# Reading the D100 site: a nanobody against an SNF2-family helicase

A single aspartate gives this site its character. It sits in a strand beside small and hydrophobic neighbors, with an acidic helix close by, so a binder has to satisfy a charge and a greasy surface at once.

The target is a Superfamily II DNA/RNA helicase of the SNF2 family, from Pseudomonadales; the sequence may be only one domain of it. The binder is a nanobody, numbered sequentially along its chain. No lab measurement stands behind any of this: the structures are computed, and each effect is called from a structure prediction model's own score for the interface.

Target sequence: MTVSAAESSSRNLLLRMKEGGFDFARIHAIDFYVVFPAQAPAQRAAQLFRGESLNTQVYLRANGSWYLQVSKVMHASHAEIDDFEHSLEALVLPFGGIADGWGVTQEPGTSCAESPGRF

Starting nanobody: QVQLVESGGGSVQAGGSLRLSCAASGNLSSFYAMGWFRQGPGKEREGVASIRISSGGTYYTDSVKGRFTISQDNAKNTIYLQMNSLKPEDTAMYFCAGPFRPGDGELPGRYAFYWGRGTQVTVSS

In silico complex, binder last:
Amino acid sequence: MTVSAAESSSRNLLLRMKEGGFDFARIHAIDFYVVFPAQAPAQRAAQLFRGESLNTQVYLRANGSWYLQVSKVMHASHAEIDDFEHSLEALVLPFGGIADGWGVTQEPGTSCAESPGRF
Amino acid sequence: QVQLVESGGGSVQAGGSLRLSCAASGNLSSFYAMGWFRQGPGKEREGVASIRISSGGTYYTDSVKGRFTISQDNAKNTIYLQMNSLKPEDTAMYFCAGPFRPGDGELPGRYAFYWGRGTQVTVSS
């Protein structure tokens, strides 16, 4: 498999997390974002993500778009993030969802030197 | 600021093909992902195909899988939808759309989500 531009983008975020002292040895709630044309399809899609380590929120952003946030407790590894994003993208497309990346909030008390906030 | 302009729609007989284009006025690489959506008469807008711009990964709904192909040309800031073996059920207004993120590490939803104005596809039996 050839590394693509998108894998480079996730790799770049992971590199910045490493440079900021993110604690990769711990599990974290990783937030995955999907944008929808309307509230109802976002709410229907949210029902697909049921599980012990999953949490969902549907909300309106200032840009006027409806978002589904799927939070999964996992390690912030490139492989695990890619695997979940792949599944997420396939599942939400019939509802009109388009992936809009992922992020993680670093918890207080971790060894984060530069970016203690949200990645 | 960013405009998305669809083209390539039209009328075609069942079994025919069309290629849709969606030209972005800004850099295509500033979109995390882009997709094609459609809205048929009396129906809700639904996703058809999507592409993650940086990876080139593609996704399709079951109703179009094997018949439609989404692709990108970053040099032309354009995404395409090649539609083959068209059916009357594919009749719809087709839109391209995507979340704009001009830099790596930007928070999702901070910038605008852009829609094109649509291009009509009509498939007659």
């Amino acid at each position: 498999m050839t590394v693509s531009a998108a894998e480079s983008s996730s790799r770049n975020l992971l590199l910045r997390m490493k440079e900021g002292g993110f604690d990769f040895a711990r599990i974290h709630a990783i937030d995955f974002y999907v944008v929808f044309p309307a509230q109802a399809p976002a709410q229907r899609a949210a029902q697909l993500f049921r599980g012990e380590s999953l949490n969902t929120q549907v909300y309106l952003r200032a840009n006027g778009s409806w978002y589904l946030q799927v939070s999964k407790v996992m390690h912030a590894s490139h492989a695990e993030i890619d695997d979940f994003e792949h599944s997420l993208e396939a599942l939400v497309l019939p509802f009109g969802g388009i992936a809009d990346g992922w992020g993680v909030t670093q918890e207080p008390g971790t060894s984060c030197a530069e970016s203690p906030g949200r990645f | 600021q960013v405009q998305l302009v669809e083209s390539g729609g039209g009328s075609v007989q069942a079994g025919g093909s069309l290629r849709l284009s969606c030209a972005a006025s800004g850099n295509l690489s500033s979109f995390y992902a882009m997709g094609w959506f459609r809205q048929g008469p009396g129906k809700e807008r639904e996703g058809v195909a999507s592409i993650r711009i940086s990876s080139g990964g593609t996704y399709y709904t079951d109703s179009v899988k094997g018949r439609f192909t989404i692709s990108q040309d970053n040099a032309k800031n354009t995404i395409y939808l090649q539609m083959n073996s068209l059916k009357p059920e594919d009749t719809a207004m087709y839109f391209c759309a995507g979340p704009f993120r001009p830099g790596d590490g930007e928070l999702p939803g901070r910038y605008a989500f852009y829609w094109g104005r649509g291009t009509q596809v009509t498939v007659s039996s």

The aspartate is the target's D100. In the starting model, five binder residues touch it: Y32 in CDR1, and P99, R101, P108 and G109 in CDR3. On the target's helix, binder R52 forms salt bridges with E85 and E89, while binder Y59 covers H86, E89 and A90. Each mutant below is built on the incumbent, the best design so far, and compared with it.

## CDR1 and CDR3 around D100

What happens if a small CDR1 residue grows, through the mutation A33I?

Prediction: the mutant underperforms the incumbent in silico, so A33 stays. A33 only grazes the target's I98 and A99, and the model finds no reliable placement for I33. The larger side chain may be too big for this spot.

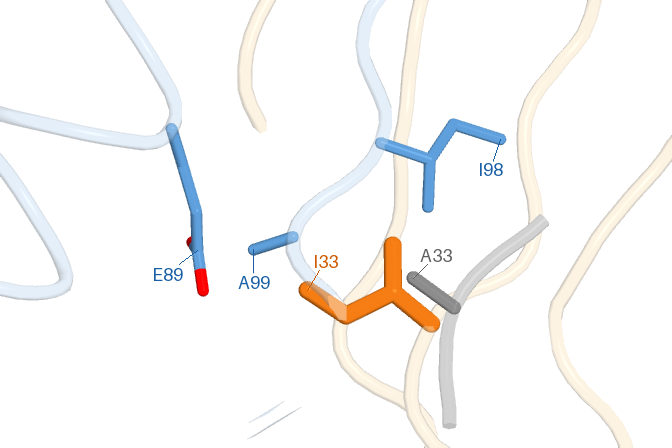
A33I beside the target's E89, I98 and A99, with the old side chain gray, the new one orange and the target's residues blue. These views use one predicted model apiece and draw its polar contacts as dashes; the text goes by what most predictions agree on, which may be fewer bonds.

Can the CDR3 proline give way to a large aromatic, P99W?

Prediction: predicted affinity falls sharply, and P99 is kept. The proline rests against the target's D100; the tryptophan gets no trustworthy position. Sheer size is a plausible cause.

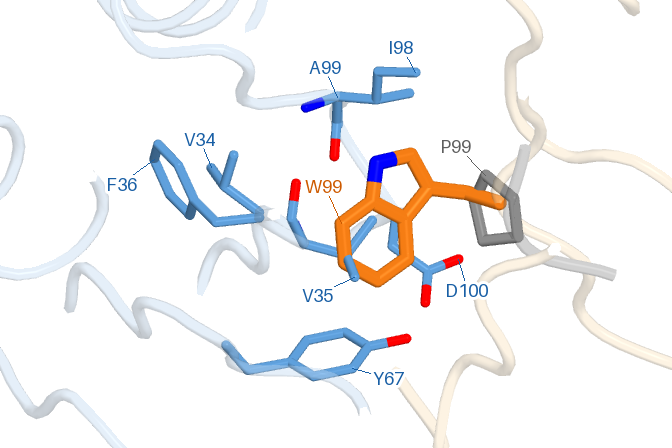
P99W laid onto the earlier design's pose, near the target's V35, I98, A99 and D100.

What if three CDR3 residues change together: R101F, Y111W and F113P?

Prediction: the mutant underperforms by a wide margin in silico, and none of the three is carried forward. R101's side chain hydrogen-bonds to the backbone of the target's D100, Y111's backbone bonds to N63, and F113 covers V35 and I98. The model is unsure where any replacement goes. Phenylalanine cannot replace arginine's polar contact, which may contribute, but the trial cannot separate the three.

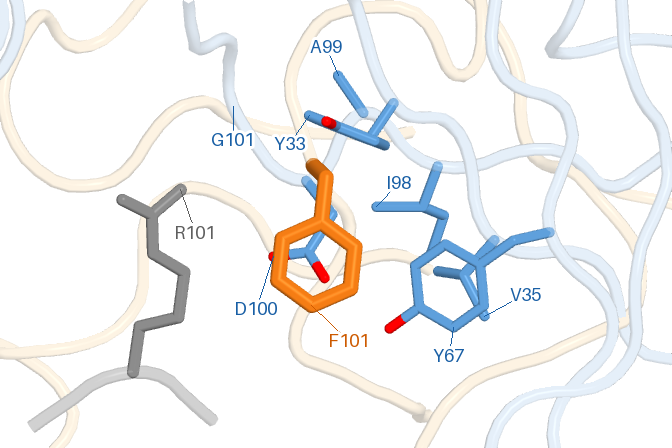
R101F laid onto the earlier design's pose, near the target's Y33, V35, A99 and D100.

How does CDR3 take an added negative charge, P108E?

Prediction: predicted affinity drops heavily, and P108 remains. This proline lies against the target's Y33 and D100, and its backbone hydrogen-bonds to R61. E108 has no dependable modelled contacts. A likely problem is repulsion between glutamate and D100, both negative.

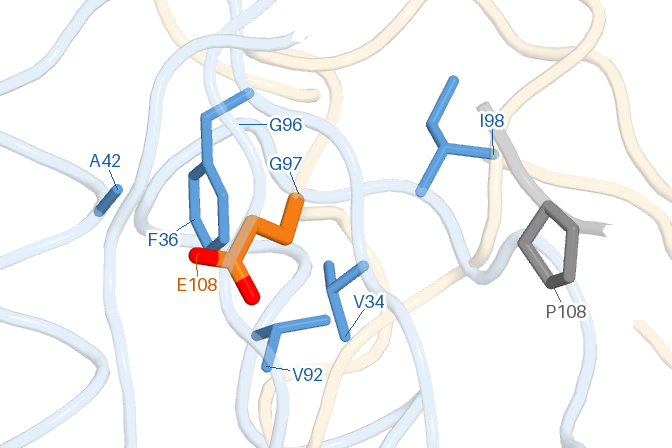
P108E laid onto the earlier design's pose, near the target's F36, G96, G97 and I98.

What does a combination across two loops do: Y32R in CDR1, with G105H and L107Y in CDR3?

Prediction: the mutant falls far behind the incumbent in silico, which stands unchanged. Y32 hydrogen-bonds to the target's E85 and lies over A99, D100 and G101; L107 touches R118, and G105 hardly meets R16. None of the new side chains is placed with confidence. Arginine's charge should suit E85, so charge doesn't explain the loss; the missing aromatic ring might.

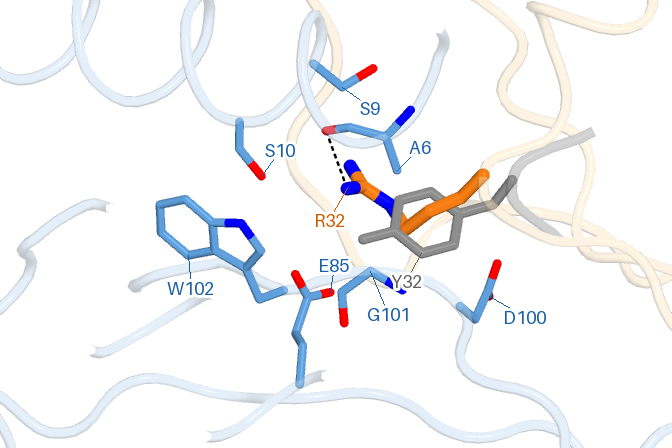
Y32R near the target's E85, D100, G101 and W102.

Back at position 99, what does a small polar residue do, P99T?

Prediction: this mutant outperforms the incumbent in silico and replaces it, so T99 is carried forward. Where the proline met only D100, T99 covers the target's V35, A99 and D100, and its side chain hydrogen-bonds to the backbone of A99. Elsewhere, A33 now rests on I98, and the backbones of G47 and G109 bond to L93 and N63. Threonine's mix of small size and polarity plausibly fits this strand.

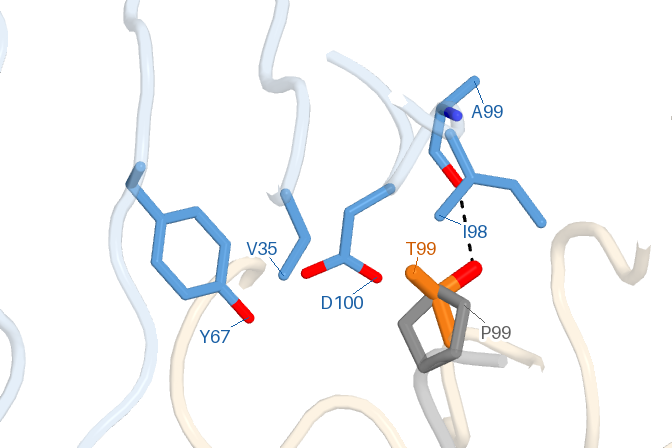
P99T near the target's V35, I98, A99 and D100.

## Charges facing D100 and the acidic helix

Can three contact residues be swapped at once: Y32N, R101V and F113D?

Prediction: predicted affinity falls steeply, and all three originals stay. In the incumbent, R101 also forms a salt bridge with the target's D100, Y32 holds E85 and its neighbors, and F113 covers V35, F36 and I98. The replacements have no settled positions. Uncharged valine cannot keep the salt bridge, a probable part of the loss, though the mutations are not tested apart.

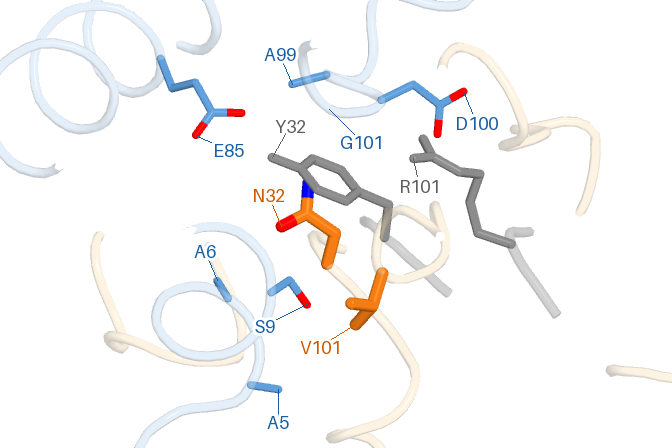
Y32N and R101V near the target's E85, A99, D100 and G101.

Would histidine serve in two loops, with S54H in CDR2, R101H in CDR3 and A112T alongside?

Prediction: the mutant underperforms badly in silico and is dropped. Here the model does place the new residues. H54 still touches the target's S8, as S54 did, and T112 merely grazes N63. H101 keeps a hydrogen bond to D100 but loses the salt bridge, and G109's backbone bond to N63 disappears. Histidine's weaker positive charge may matter, but the trial doesn't isolate it.

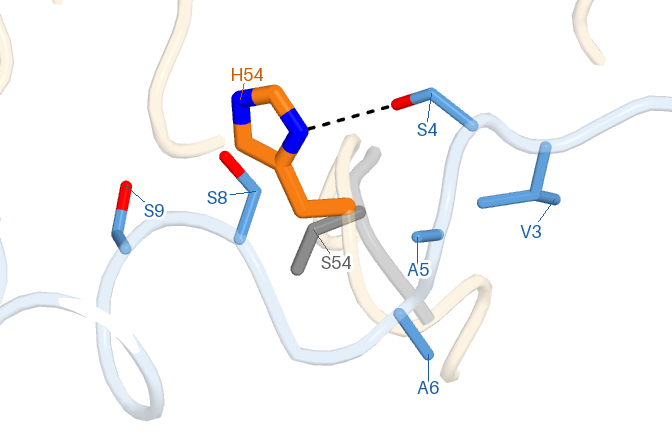
S54H near the target's A6, S8 and S9.

What follows from T99S, R101F and G109R together?

Prediction: a large drop in predicted affinity, leaving the incumbent in place. T99 and R101 both hold the strand at the target's A99 and D100, while G109's backbone bonds to N63 and D100. No replacement has a clear modelled position. Serine keeps threonine's hydroxyl, so the lost arginine charge looks a likelier culprit, without being proven one.

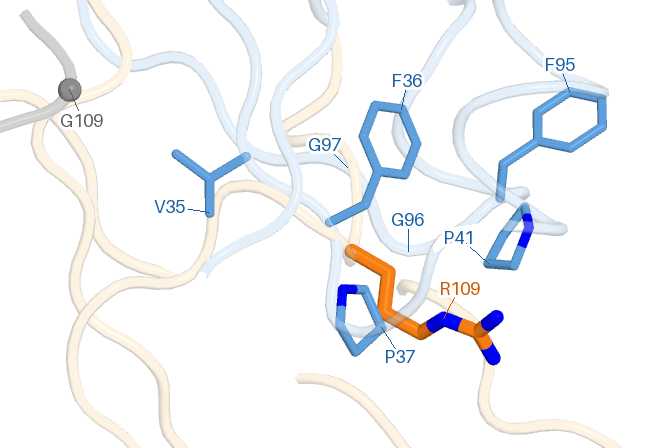
G109R laid onto the earlier design's pose, near the target's V35, F36, P37 and G96.

And Y59H in CDR2 with G109P and F113I in CDR3?

Prediction: the mutant lands far below the incumbent in silico, and nothing is adopted. Y59 covers the target's H86, E89 and A90 and hydrogen-bonds to E89; G109 and F113 make the contacts already described. All three new residues are poorly resolved in the model. Isoleucine is still hydrophobic, so polarity at 113 is no explanation, and the contacts don't single out a cause.

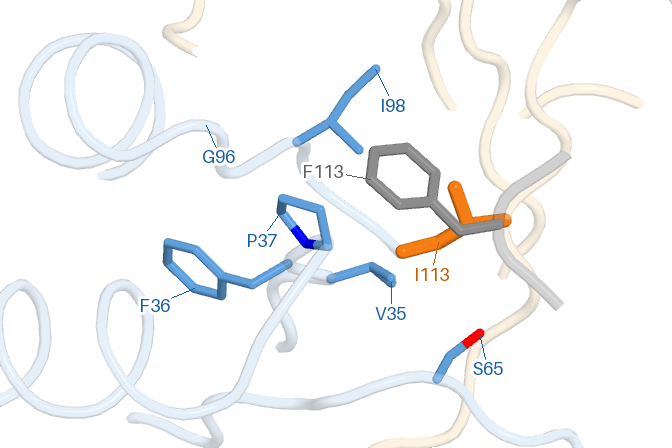
F113I laid onto the earlier design's pose, near the target's V35, F36, G96 and I98.

What if CDR2's arginine reverses its charge, R52E, alongside S29D and G105V?

Prediction: predicted affinity falls by a large amount, and R52 stays with its neighbors. R52 forms salt bridges with the target's E85 and E89, whereas S29 and G105 have no steady contact. The new side chains cannot be located reliably. Setting glutamate against two glutamates should repel, which offers a reasonable explanation.

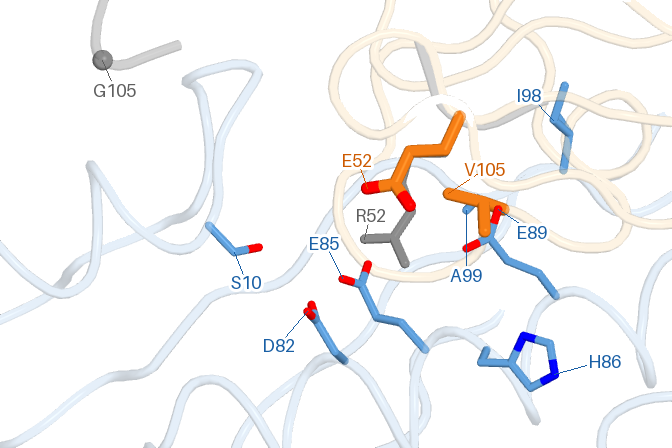
R52E and G105V laid onto the earlier design's pose, near the target's D82, E85, H86 and E89.

## The helix from E85 to L93

Does CDR2 need its tyrosine? The next mutant combines Y59I with S55N and A112G.

Prediction: it outperforms the incumbent by a wide margin in silico, and all three mutations are carried forward. I59 gives up the hydrogen bond to the target's E89 but still covers H86, E89 and A90, and adds L93. T61 also reaches L93 and P94, while Y111's backbone bond to N63 is lost. N55 touches nothing steadily and G112 only grazes the target. A nonpolar side chain plausibly suits A90 and L93, though the gain belongs to the trio.

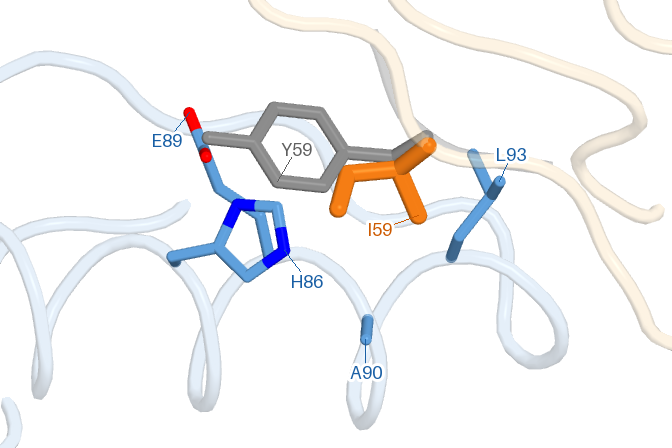
Y59I near the target's H86, E89, A90 and L93.

Can CDR1 carry a larger ring, Y32W, with L107V and G109Y in CDR3?

Prediction: the mutant roughly ties with the incumbent in silico, so it isn't adopted. The pose shifts. W32 keeps the hydrogen bond to the target's E85 and spreads over more residues, including S8, S9 and W102. Y109 loses the backbone bonds to N63 and D100, and V107 has no steady contact. The broader aromatic contact may offset those losses.

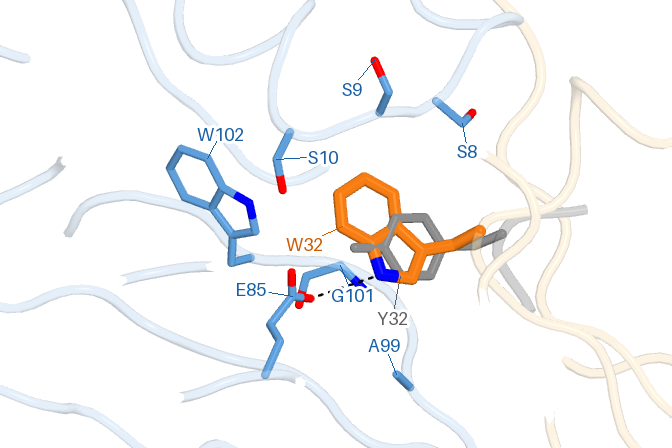
Y32W near the target's S9, E85, G101 and W102.

What does an acid at position 59 do, I59D, combined with G109A and R110H?

Prediction: the mutant underperforms in silico, and I59 stays. D59 sits near the target's E89, a like charge, and keeps only A90 from the old patch. A109 loses the backbone bonds, and H110 grazes N63 much as R110 did. T61 also leaves L93 and P94, although R52 gains a salt bridge with D82. Repulsion at E89 is a sensible suspect, but not an isolated one.

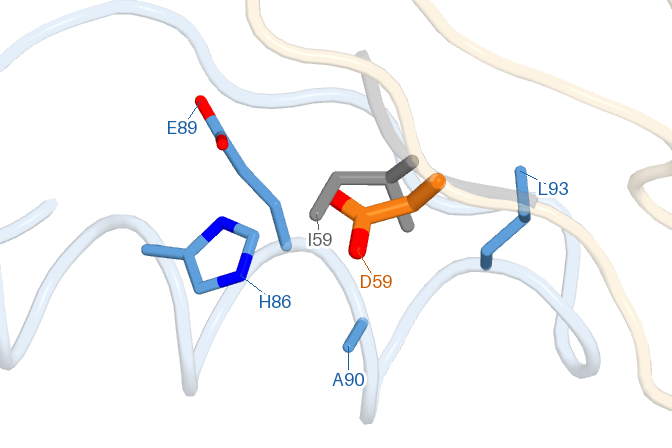
I59D near the target's H86, E89, A90 and L93.

## The CDR3 tip and the CDR2 base

What if a CDR3 glycine stiffens, G103P?

Prediction: predicted affinity is essentially unchanged, and G103 is retained. Neither residue has a steady target contact. Around it, P108 gains the target's G101 and W102, while R101 loses its hydrogen bond to D100's backbone. These shifts may simply balance.

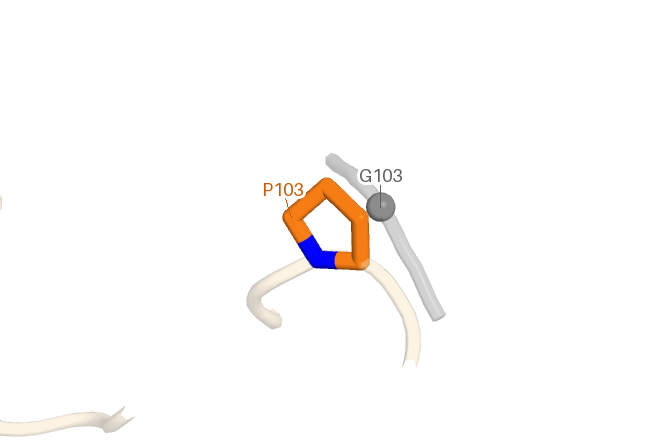
G103P, with no target residue close enough to be drawn.

How much does one small CDR2 side chain matter, S50G?

Prediction: the mutant underperforms in silico, so S50 remains. S50 lightly touches the target's L93 and I98; G50 only grazes L93. Nearby, I59 loses H86, and T61 loses L93 and P94. Removing even a small side chain may leave this area less well filled.

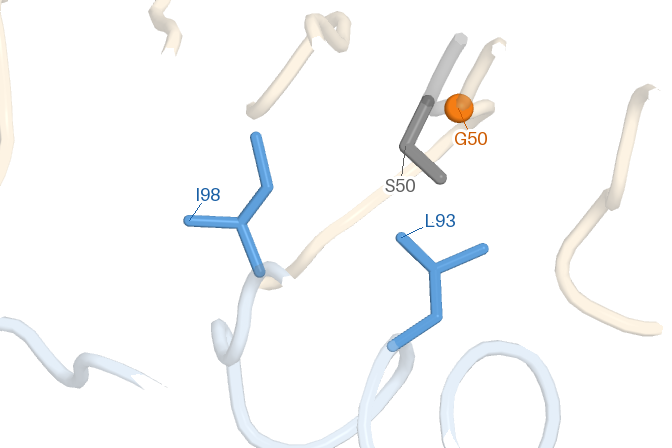
S50G near the target's L93 and I98.

And S54R with I59V in CDR2, plus F113S in CDR3?

Prediction: the mutant outperforms the incumbent in silico, and all three mutations are kept. R54 rests on the target's A6. V59 holds H86, E89 and A90 but gives up L93, and S113 retains only V35. T99 gains I98 and A99, while T61 again loses L93 and P94. With contacts both won and lost, the model doesn't clearly explain the gain, and no single mutation can claim it.

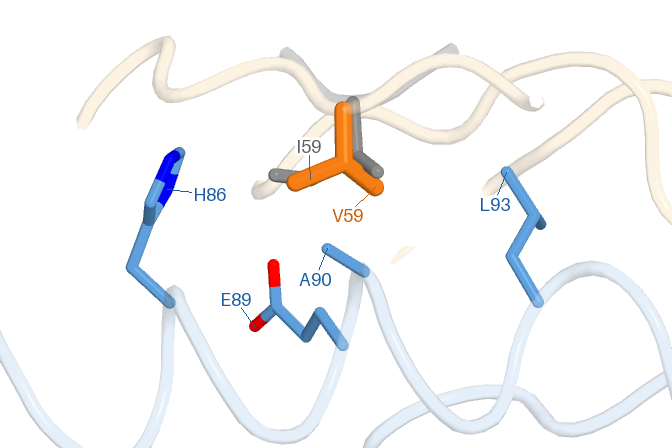
I59V near the target's H86, E89, A90 and L93.

## The assembled interface

That last mutant is the overall best, predicted to be far better than the start. It combines S54R, S55N, Y59V, P99T, A112G and F113S.

Final nanobody: QVQLVESGGGSVQAGGSLRLSCAASGNLSSFYAMGWFRQGPGKEREGVASIRIRNGGTVYTDSVKGRFTISQDNAKNTIYLQMNSLKPEDTAMYFCAGTFRPGDGELPGRYGSYWGRGTQVTVSS

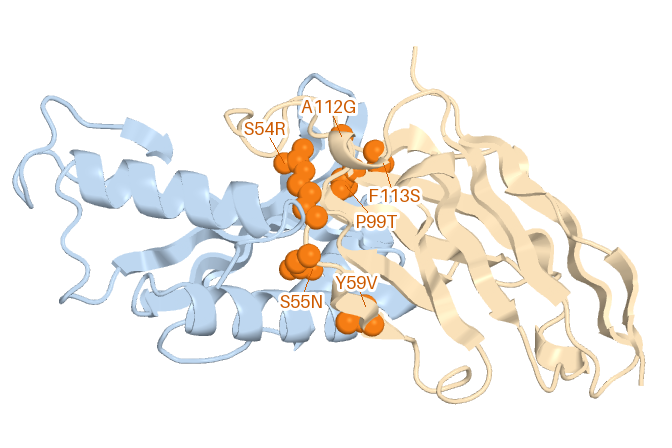
The whole final complex, with the target pale blue, the binder pale orange and the side chains that differ from the start as orange spheres.

## What this target wants from a binder

The predictions favor a positive charge facing the target's D100. Every mutant that replaces R101 falls far behind, though always with other mutations present. They also favor keeping R52 opposite E85 and E89, with the same caveat.

Beside D100, position 99 wants something small that can hydrogen-bond. Threonine helps on its own and tryptophan hurts on its own; serine was tried only in company. At position 32, an aromatic ring looks best: tryptophan holds level within its combination, while the arginine and asparagine combinations fail.

Against H86, E89 and A90, position 59 favors a branched, nonpolar side chain. Isoleucine and valine both appear in improved mutants, and aspartate in a weaker one.

Some positions leave little room. A33 should stay small, S50 should keep its side chain, and P108 should not become acidic. Position 113 is less clear: serine appears in the best design, yet proline, aspartate and isoleucine all appear in failed combinations. Above all, the predictions advise against placing negative charge near D100, E85 or E89, or bulk where the strand is closely covered.